Shaping a nanobody for a Bacillales post-transcriptional regulator

This site mixes greasy side chains with charged ones: tryptophan, leucine and methionine sit among glutamate, lysine and arginine, mostly on helices and partly in loops. A binder has to cover the nonpolar surface while accommodating polar groups that are costly to strip of water.

The target is a post-transcriptional regulator from Bacillales, possibly just one domain of it: MSEKELMRCIEDLCNIKAEEFRMYGYENVTGEQIWACVSENYRRGWPRLNRLVNDIMSLKANRFMNWLMLSVYKD

The starting binder is a nanobody (VHH): EVQLLESGGGLVQPGGSLRLSCAASGRTVFPLRSAWFRQAPGKERELVSEIMLFGSTRYADSVKGRFTISRDNSKNTLYLQMNSLKPEDTAVYYCNAAAFSGDDSEDYWGQGTLVTVSS

This is the structural model for those sequences.
Amino acid sequence: MSEKELMRCIEDLCNIKAEEFRMYGYENVTGEQIWACVSENYRRGWPRLNRLVNDIMSLKANRFMNWLMLSVYKD
Amino acid sequence: EVQLLESGGGLVQPGGSLRLSCAASGRTVFPLRSAWFRQAPGKERELVSEIMLFGSTRYADSVKGRFTISRDNSKNTLYLQMNSLKPEDTAVYYCNAAAFSGDDSEDYWGQGTLVTVSS
């Protein structure tokens, strides 16, 4: 799998997760926001690919919303 | 084999501008996470700016509003536009990228380009 194909797959997973949250009633959730939330800790070290996929798929709405609220105060 | 090569450093007066470029040879490495770091003499290397998948960016507080990170994935090139330069911006600037090789991530670094801001 090329890097380009892999990046598209990761983007798609984030967009699917955003849709999941929108179906629960969390309006205006985007795949970009999902990625920003999930990847925040990766600055200290990137996970293996299967762990990255699991981090996206297992993200809970309350963790995401808490992260989003804090992000507003940072600009 | 992936190699990152920075260019665009040099000597500039305070208030001036420089544009750094980082070209990657080999495969595409910038789309996941790309960054500029800098290291001043006697100091630890610090993050200057990063750009992520989806295009979101972050900046160190000391450069916010003055520096702009960008990339062109079709040219496999990362950029840093540096405006309103100050003496405290003097450092070696390093290009950095994270990309997967199979299931594992790999971290790529350039050799650095020197930026000197001085009268």

Numbering runs sequentially along each chain and follows no antibody scheme. Every structure here, and every rise, fall or tie in affinity, comes from computation rather than measurement. Each step mutates the template, meaning the best design so far. Mutations are always in the binder, whose binding loops are CDR1, CDR2 and CDR3.

Step 1. What does F100→L in CDR3 do? Prediction: affinity decreases sharply. F100 rests against the target's L6, L49 and L52, whereas with leucine the complex cannot be modelled with confidence. Leucine is also hydrophobic, so the ring's size or flat shape probably matters. The starting design remains the template.

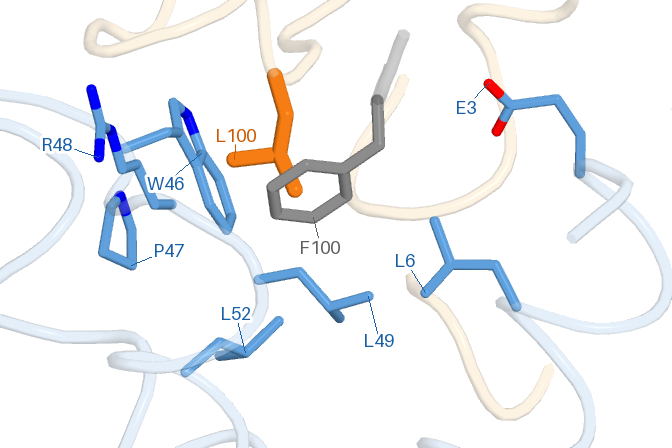
F100→L near target L6, L49 and L52, with the old side chain gray, the new one orange and target residues blue. Only one of the repeated predictions is pictured each time, with dashes for its possible hydrogen bonds; the description keeps to bonds found in a majority of the models.

Step 2. How do F54→Y in CDR2 and A99→S in CDR3 fare together? Prediction: a large decrease in affinity. F54 lies against target E11, C14, G31, E32 and W35, and tyrosine keeps all but C14. S99 hydrogen-bonds to target E3, which alanine only grazes. Elsewhere, binder F100 gains target W46 and binder L32 loses target M7. The tyrosine hydroxyl may fit poorly, but the two effects cannot be separated. Neither mutation is kept.

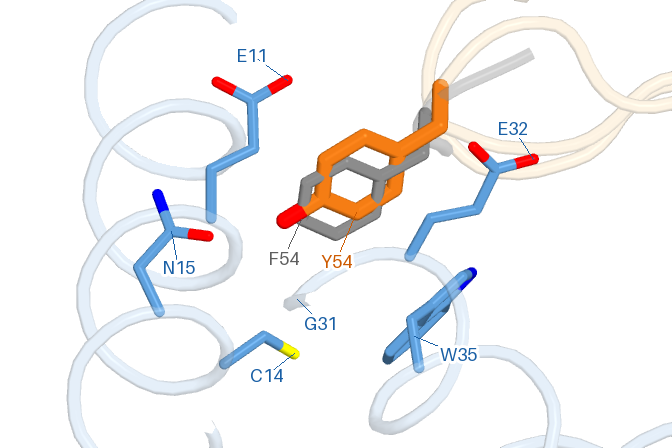
F54→Y beside target E11, C14, G31, E32 and W35.

Step 3. What follows from D104→Y in CDR3? Prediction: affinity stays about the same. A salt bridge to target R48 gives way to a hydrogen bond and packing with that arginine, while binder D103 adds contacts with R48 and the L49 backbone. The exchange seems even, and the template keeps D104.

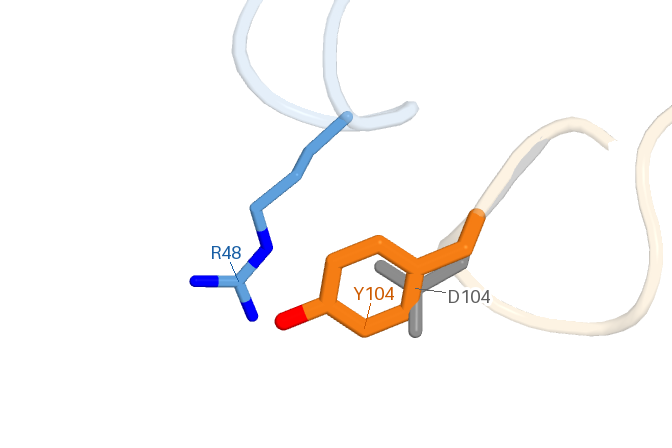
D104→Y next to target R48.

Step 4. What happens with L32→I in CDR1 plus F100→Y? Prediction: affinity increases. I32 keeps target M7 and W46, gives up W35, and reaches E3 and L6. Y100 retains the ring's leucine contacts, adds W46 and R48, and hydrogen-bonds to the target's P47 backbone and, through its own backbone, to E3. Binder P31 gains packing on target E3 and K4, and F54 a backbone hydrogen bond to E11, although binder E50 loses its salt bridge to target R43. Tyrosine plausibly suits a greasy patch with a polar rim, but neither mutation can be credited alone. Both enter the template.

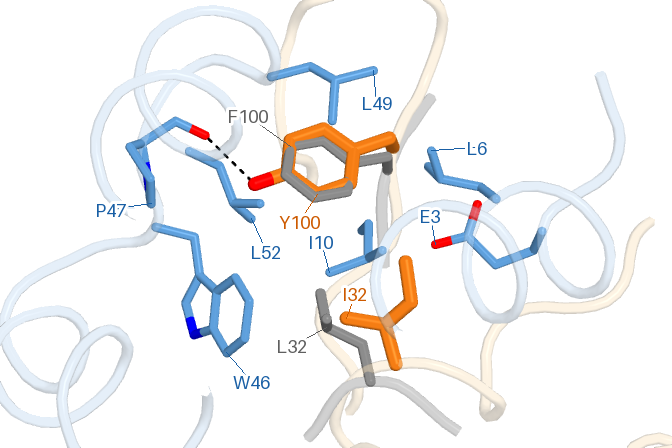
F100→Y and L32→I among target E3, L6, W46, P47, L49 and L52.

Step 5. What comes of I32→F together with D103→L in CDR3? Prediction: affinity decreases steeply. F32 touches target I10 but loses W46. L103 keeps the backbone-to-backbone bond with target L49, yet cannot reproduce aspartate's salt bridge to R48 or its side-chain hydrogen bonds to the L49 and N50 backbone. Binder P31, F54 and A99 also lose contacts. Extra bulk, lost polar pairing or both could be responsible, and the pair is dropped.

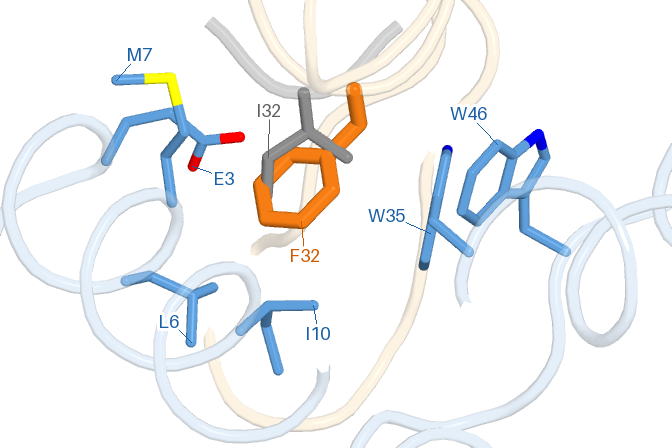
I32→F near target L6, M7, I10 and W46.

Step 6. How does T28→E in CDR1 play out? Prediction: there is an increase in affinity. Threonine only brushes target E3 and K4, whereas glutamate hydrogen-bonds to the K4 backbone. Backbone NH groups near the start of a helix often lack partners, which may explain why a carboxylate suits this spot. E28 joins the template.

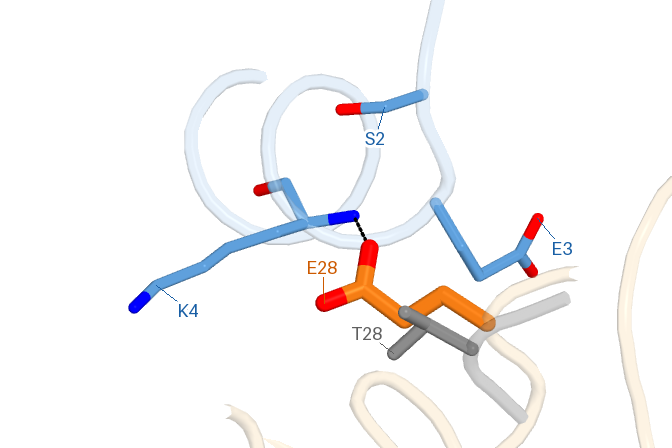
T28→E beside target S2, E3 and K4.

Step 7. What about F30→H in CDR1 with M52→L in CDR2? Prediction: affinity decreases. F30 has no lasting target contact, while H30 packs against E3, K4 and M7 and makes a backbone hydrogen bond to E3. However, binder E28 loses its bond to K4, and P31 loses E3 and K4. M52 lies against target W35 and W46, but the shorter, branched leucine only skims W35 and A36. Despite new contacts from binder I32 and S56, the template stands.

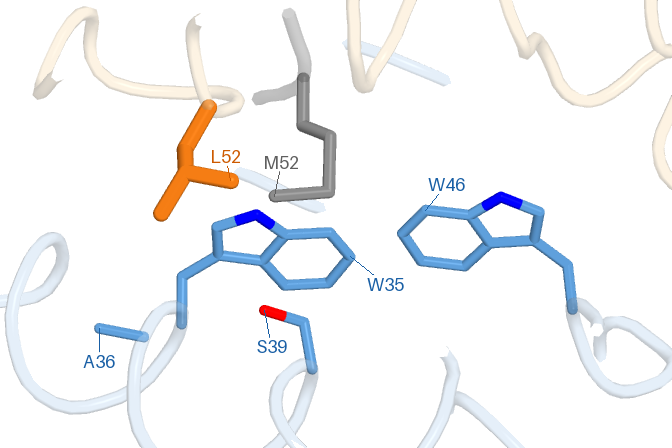
M52→L near target W35, A36 and W46.

Step 8. What does F30→H do alone? Prediction: affinity decreases here too. H30 again engages target E3 and K4, and binder E28 and P31 suffer the same losses. Histidine appears to rearrange CDR1, displacing contacts worth more than those it brings. M52→L is therefore not needed to explain the previous decrease. F30 stays.

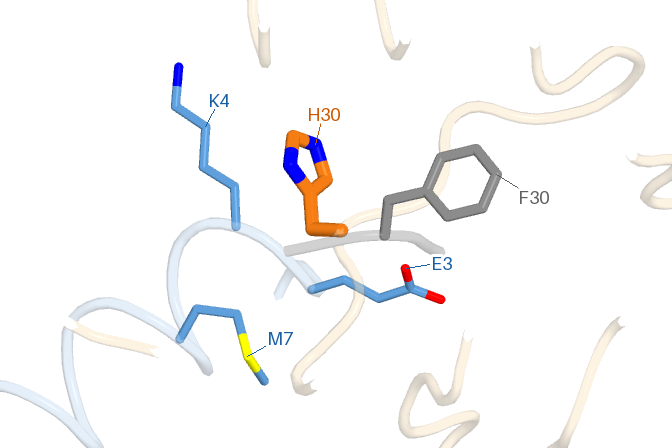
F30→H near target E3, K4 and M7.

Step 9. What is the effect of Y100→K? Prediction: the decrease in affinity is large. Y100 combines packing on target L6, R48, L49 and L52 with hydrogen bonds to E3, W46 and the P47 backbone. Lysine yields no reliable model of the complex. It puts a positive charge near leucines and an arginine and, like leucine in step 1, lacks a ring, which suggests an aromatic requirement. Y100 is retained.

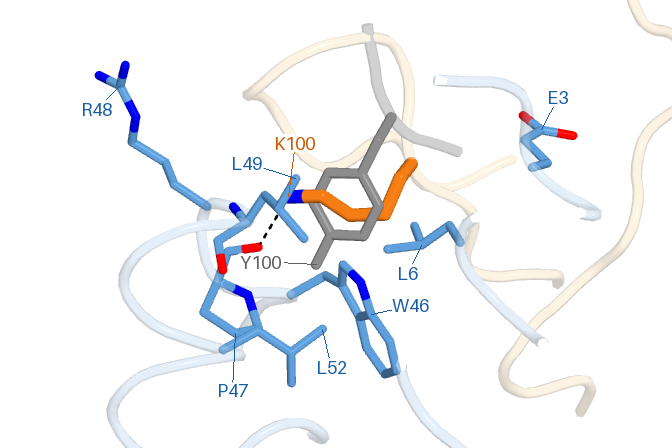
Y100→K among target L6, W46, P47, R48, L49 and L52.

Step 10. How does F30→H fare alongside S56→V in CDR2? Prediction: affinity is essentially unchanged. H30 makes the same trade in CDR1 as in step 8. Serine hardly reaches target E32 and W35, but valine packs against both and A36, and binder R58 gains a hydrogen bond to the A36 backbone. Since histidine alone lowers predicted affinity, valine seems to offset it, probably by covering more nonpolar surface. Neither mutation is carried forward.

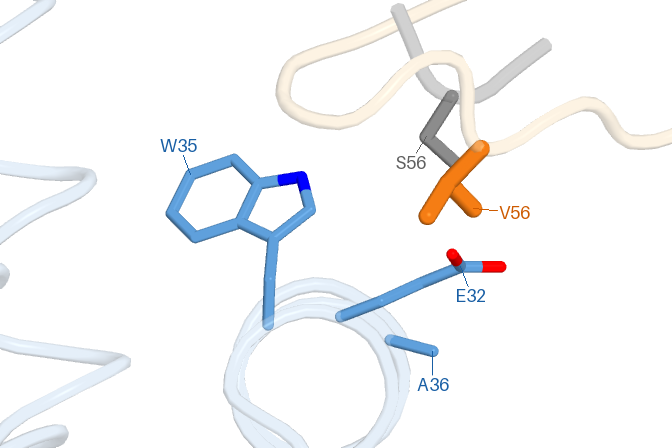
S56→V beside target E32, W35 and A36.

Step 11. What results from L53→R in CDR2? Prediction: affinity decreases greatly. Leucine nestles against target M7, I10, E11 and W35, and arginine keeps only M7, forming no salt bridge with E11. CDR1 contacts shift as well, including loss of the bond from binder E28 to target K4. A long, charged side chain seems ill suited to this largely nonpolar patch, so L53 remains.

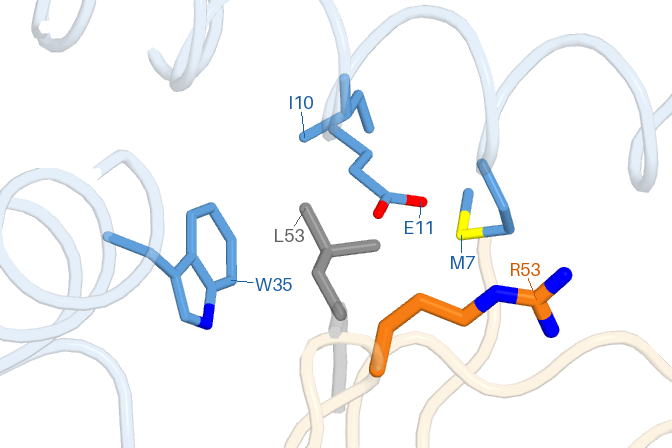
L53→R near target M7, I10, E11 and W35.

Step 12. What does F54→W bring? Prediction: a decrease in affinity. Tryptophan still packs against target E11, C14, G31, E32 and W35, but loses N15 and the backbone hydrogen bond to E11. The larger ring may not settle as closely between the helices. The template keeps F54.

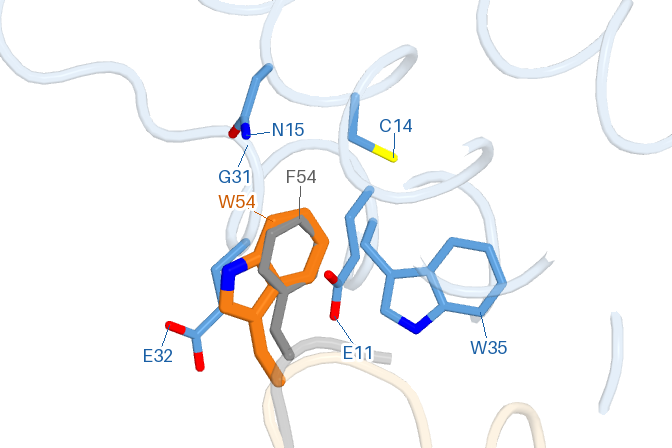
F54→W among target E11, C14, N15, G31, E32 and W35.

Step 13. What happens with A98→V in CDR3? Prediction: affinity holds roughly steady. Both side chains touch target W46, so there seems to be room for valine but little benefit. A restored salt bridge from binder E50 to target R43, with added packing by binder S56 and D103, brings no net gain. A98 stays.

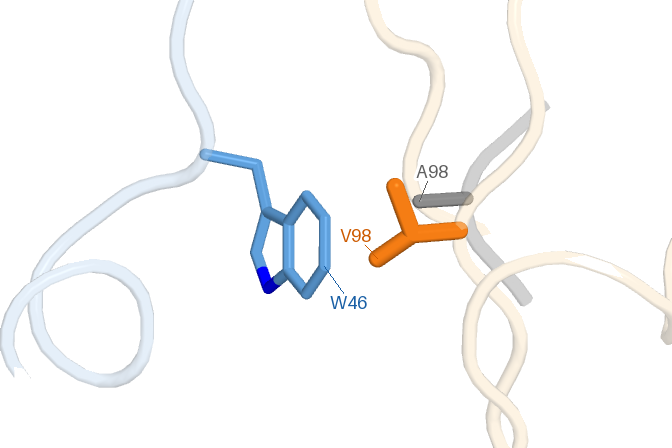
A98→V against target W46.

Step 14. How does Y59→R in CDR2 turn out? Prediction: there is no appreciable change in affinity. Neither residue makes a persistent contact with the target, which probably explains why the added charge matters so little. The template is unchanged.

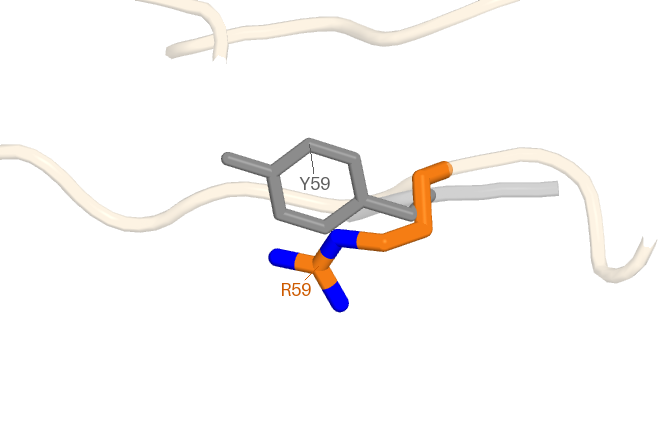
Y59→R, with no target residue close enough to be drawn.

Step 15. What follows from E28→Y? Prediction: affinity decreases by a wide margin. The hydrogen bond to the target's K4 backbone disappears, and tyrosine merely grazes E3. Binder P31 loses K4 and I32 loses E3 and L6, although binder S105 gains target W46. Threonine also lacks that bond, so the size of the drop may partly reflect the ring unsettling CDR1. E28 is retained.

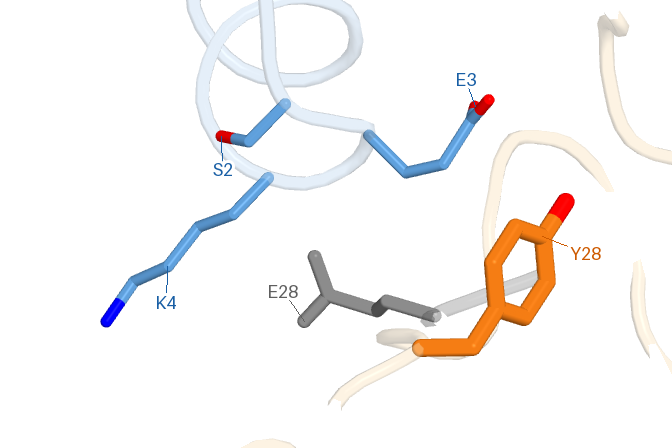
E28→Y beside target S2, E3 and K4.

Step 16. What does L53→E do? Prediction: affinity decreases heavily. Glutamate holds none of leucine's contacts with target M7, I10, E11 and W35, and CDR1 shifts as it does with arginine. Repulsion from E11 may contribute, but both charges fare badly, so lost hydrophobic packing is the likelier shared cause. L53 stays.

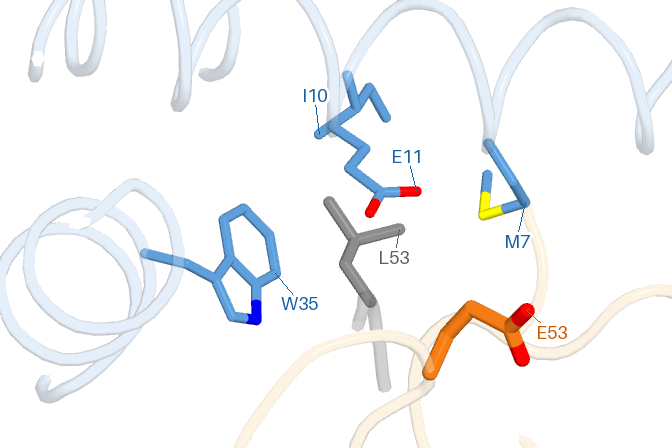
L53→E near target M7, I10, E11 and W35.

The best design overall is the template from step 6, carrying T28→E, L32→I and F100→Y. Its predicted affinity exceeds that of the starting design, and its interface is modelled with confidence.

Its sequence is: EVQLLESGGGLVQPGGSLRLSCAASGREVFPIRSAWFRQAPGKERELVSEIMLFGSTRYADSVKGRFTISRDNSKNTLYLQMNSLKPEDTAVYYCNAAAYSGDDSEDYWGQGTLVTVSS

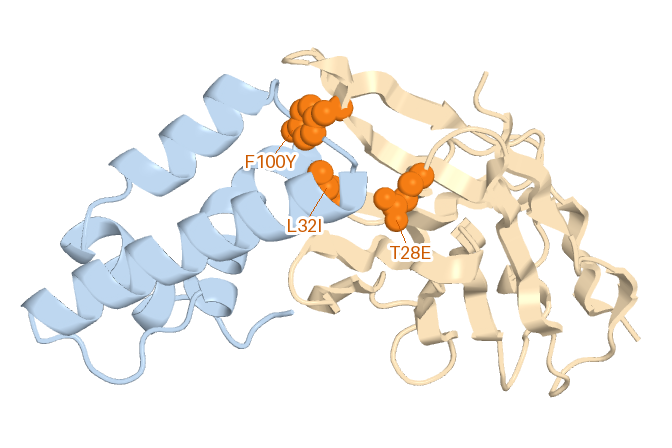
The whole final complex, with the target pale blue, the binder pale orange and the side chains that differ from the start as orange spheres.

For this target, the predictions favor a hydrophobic core with polar partners at its edges. Binder position 100 calls for an aromatic ring against target L6, L49 and L52, position 53 for a nonpolar side chain such as leucine against M7, I10 and W35, and position 54 for phenylalanine near C14 and W35. At the rim, glutamate at binder position 28 is favored for the target's K4 backbone. I32 and Y100 are supported as a pair, while the evidence for binder D103, facing target R48, is less direct. Positions 59, 98 and 104 tolerate the substitutions tried, and valine at 56 is promising but untested alone. The predictions argue against charge at 53, leucine or lysine at 100, tryptophan at 54, tyrosine at 28, and histidine at 30 on its own, whose new contacts come at its neighbors' expense.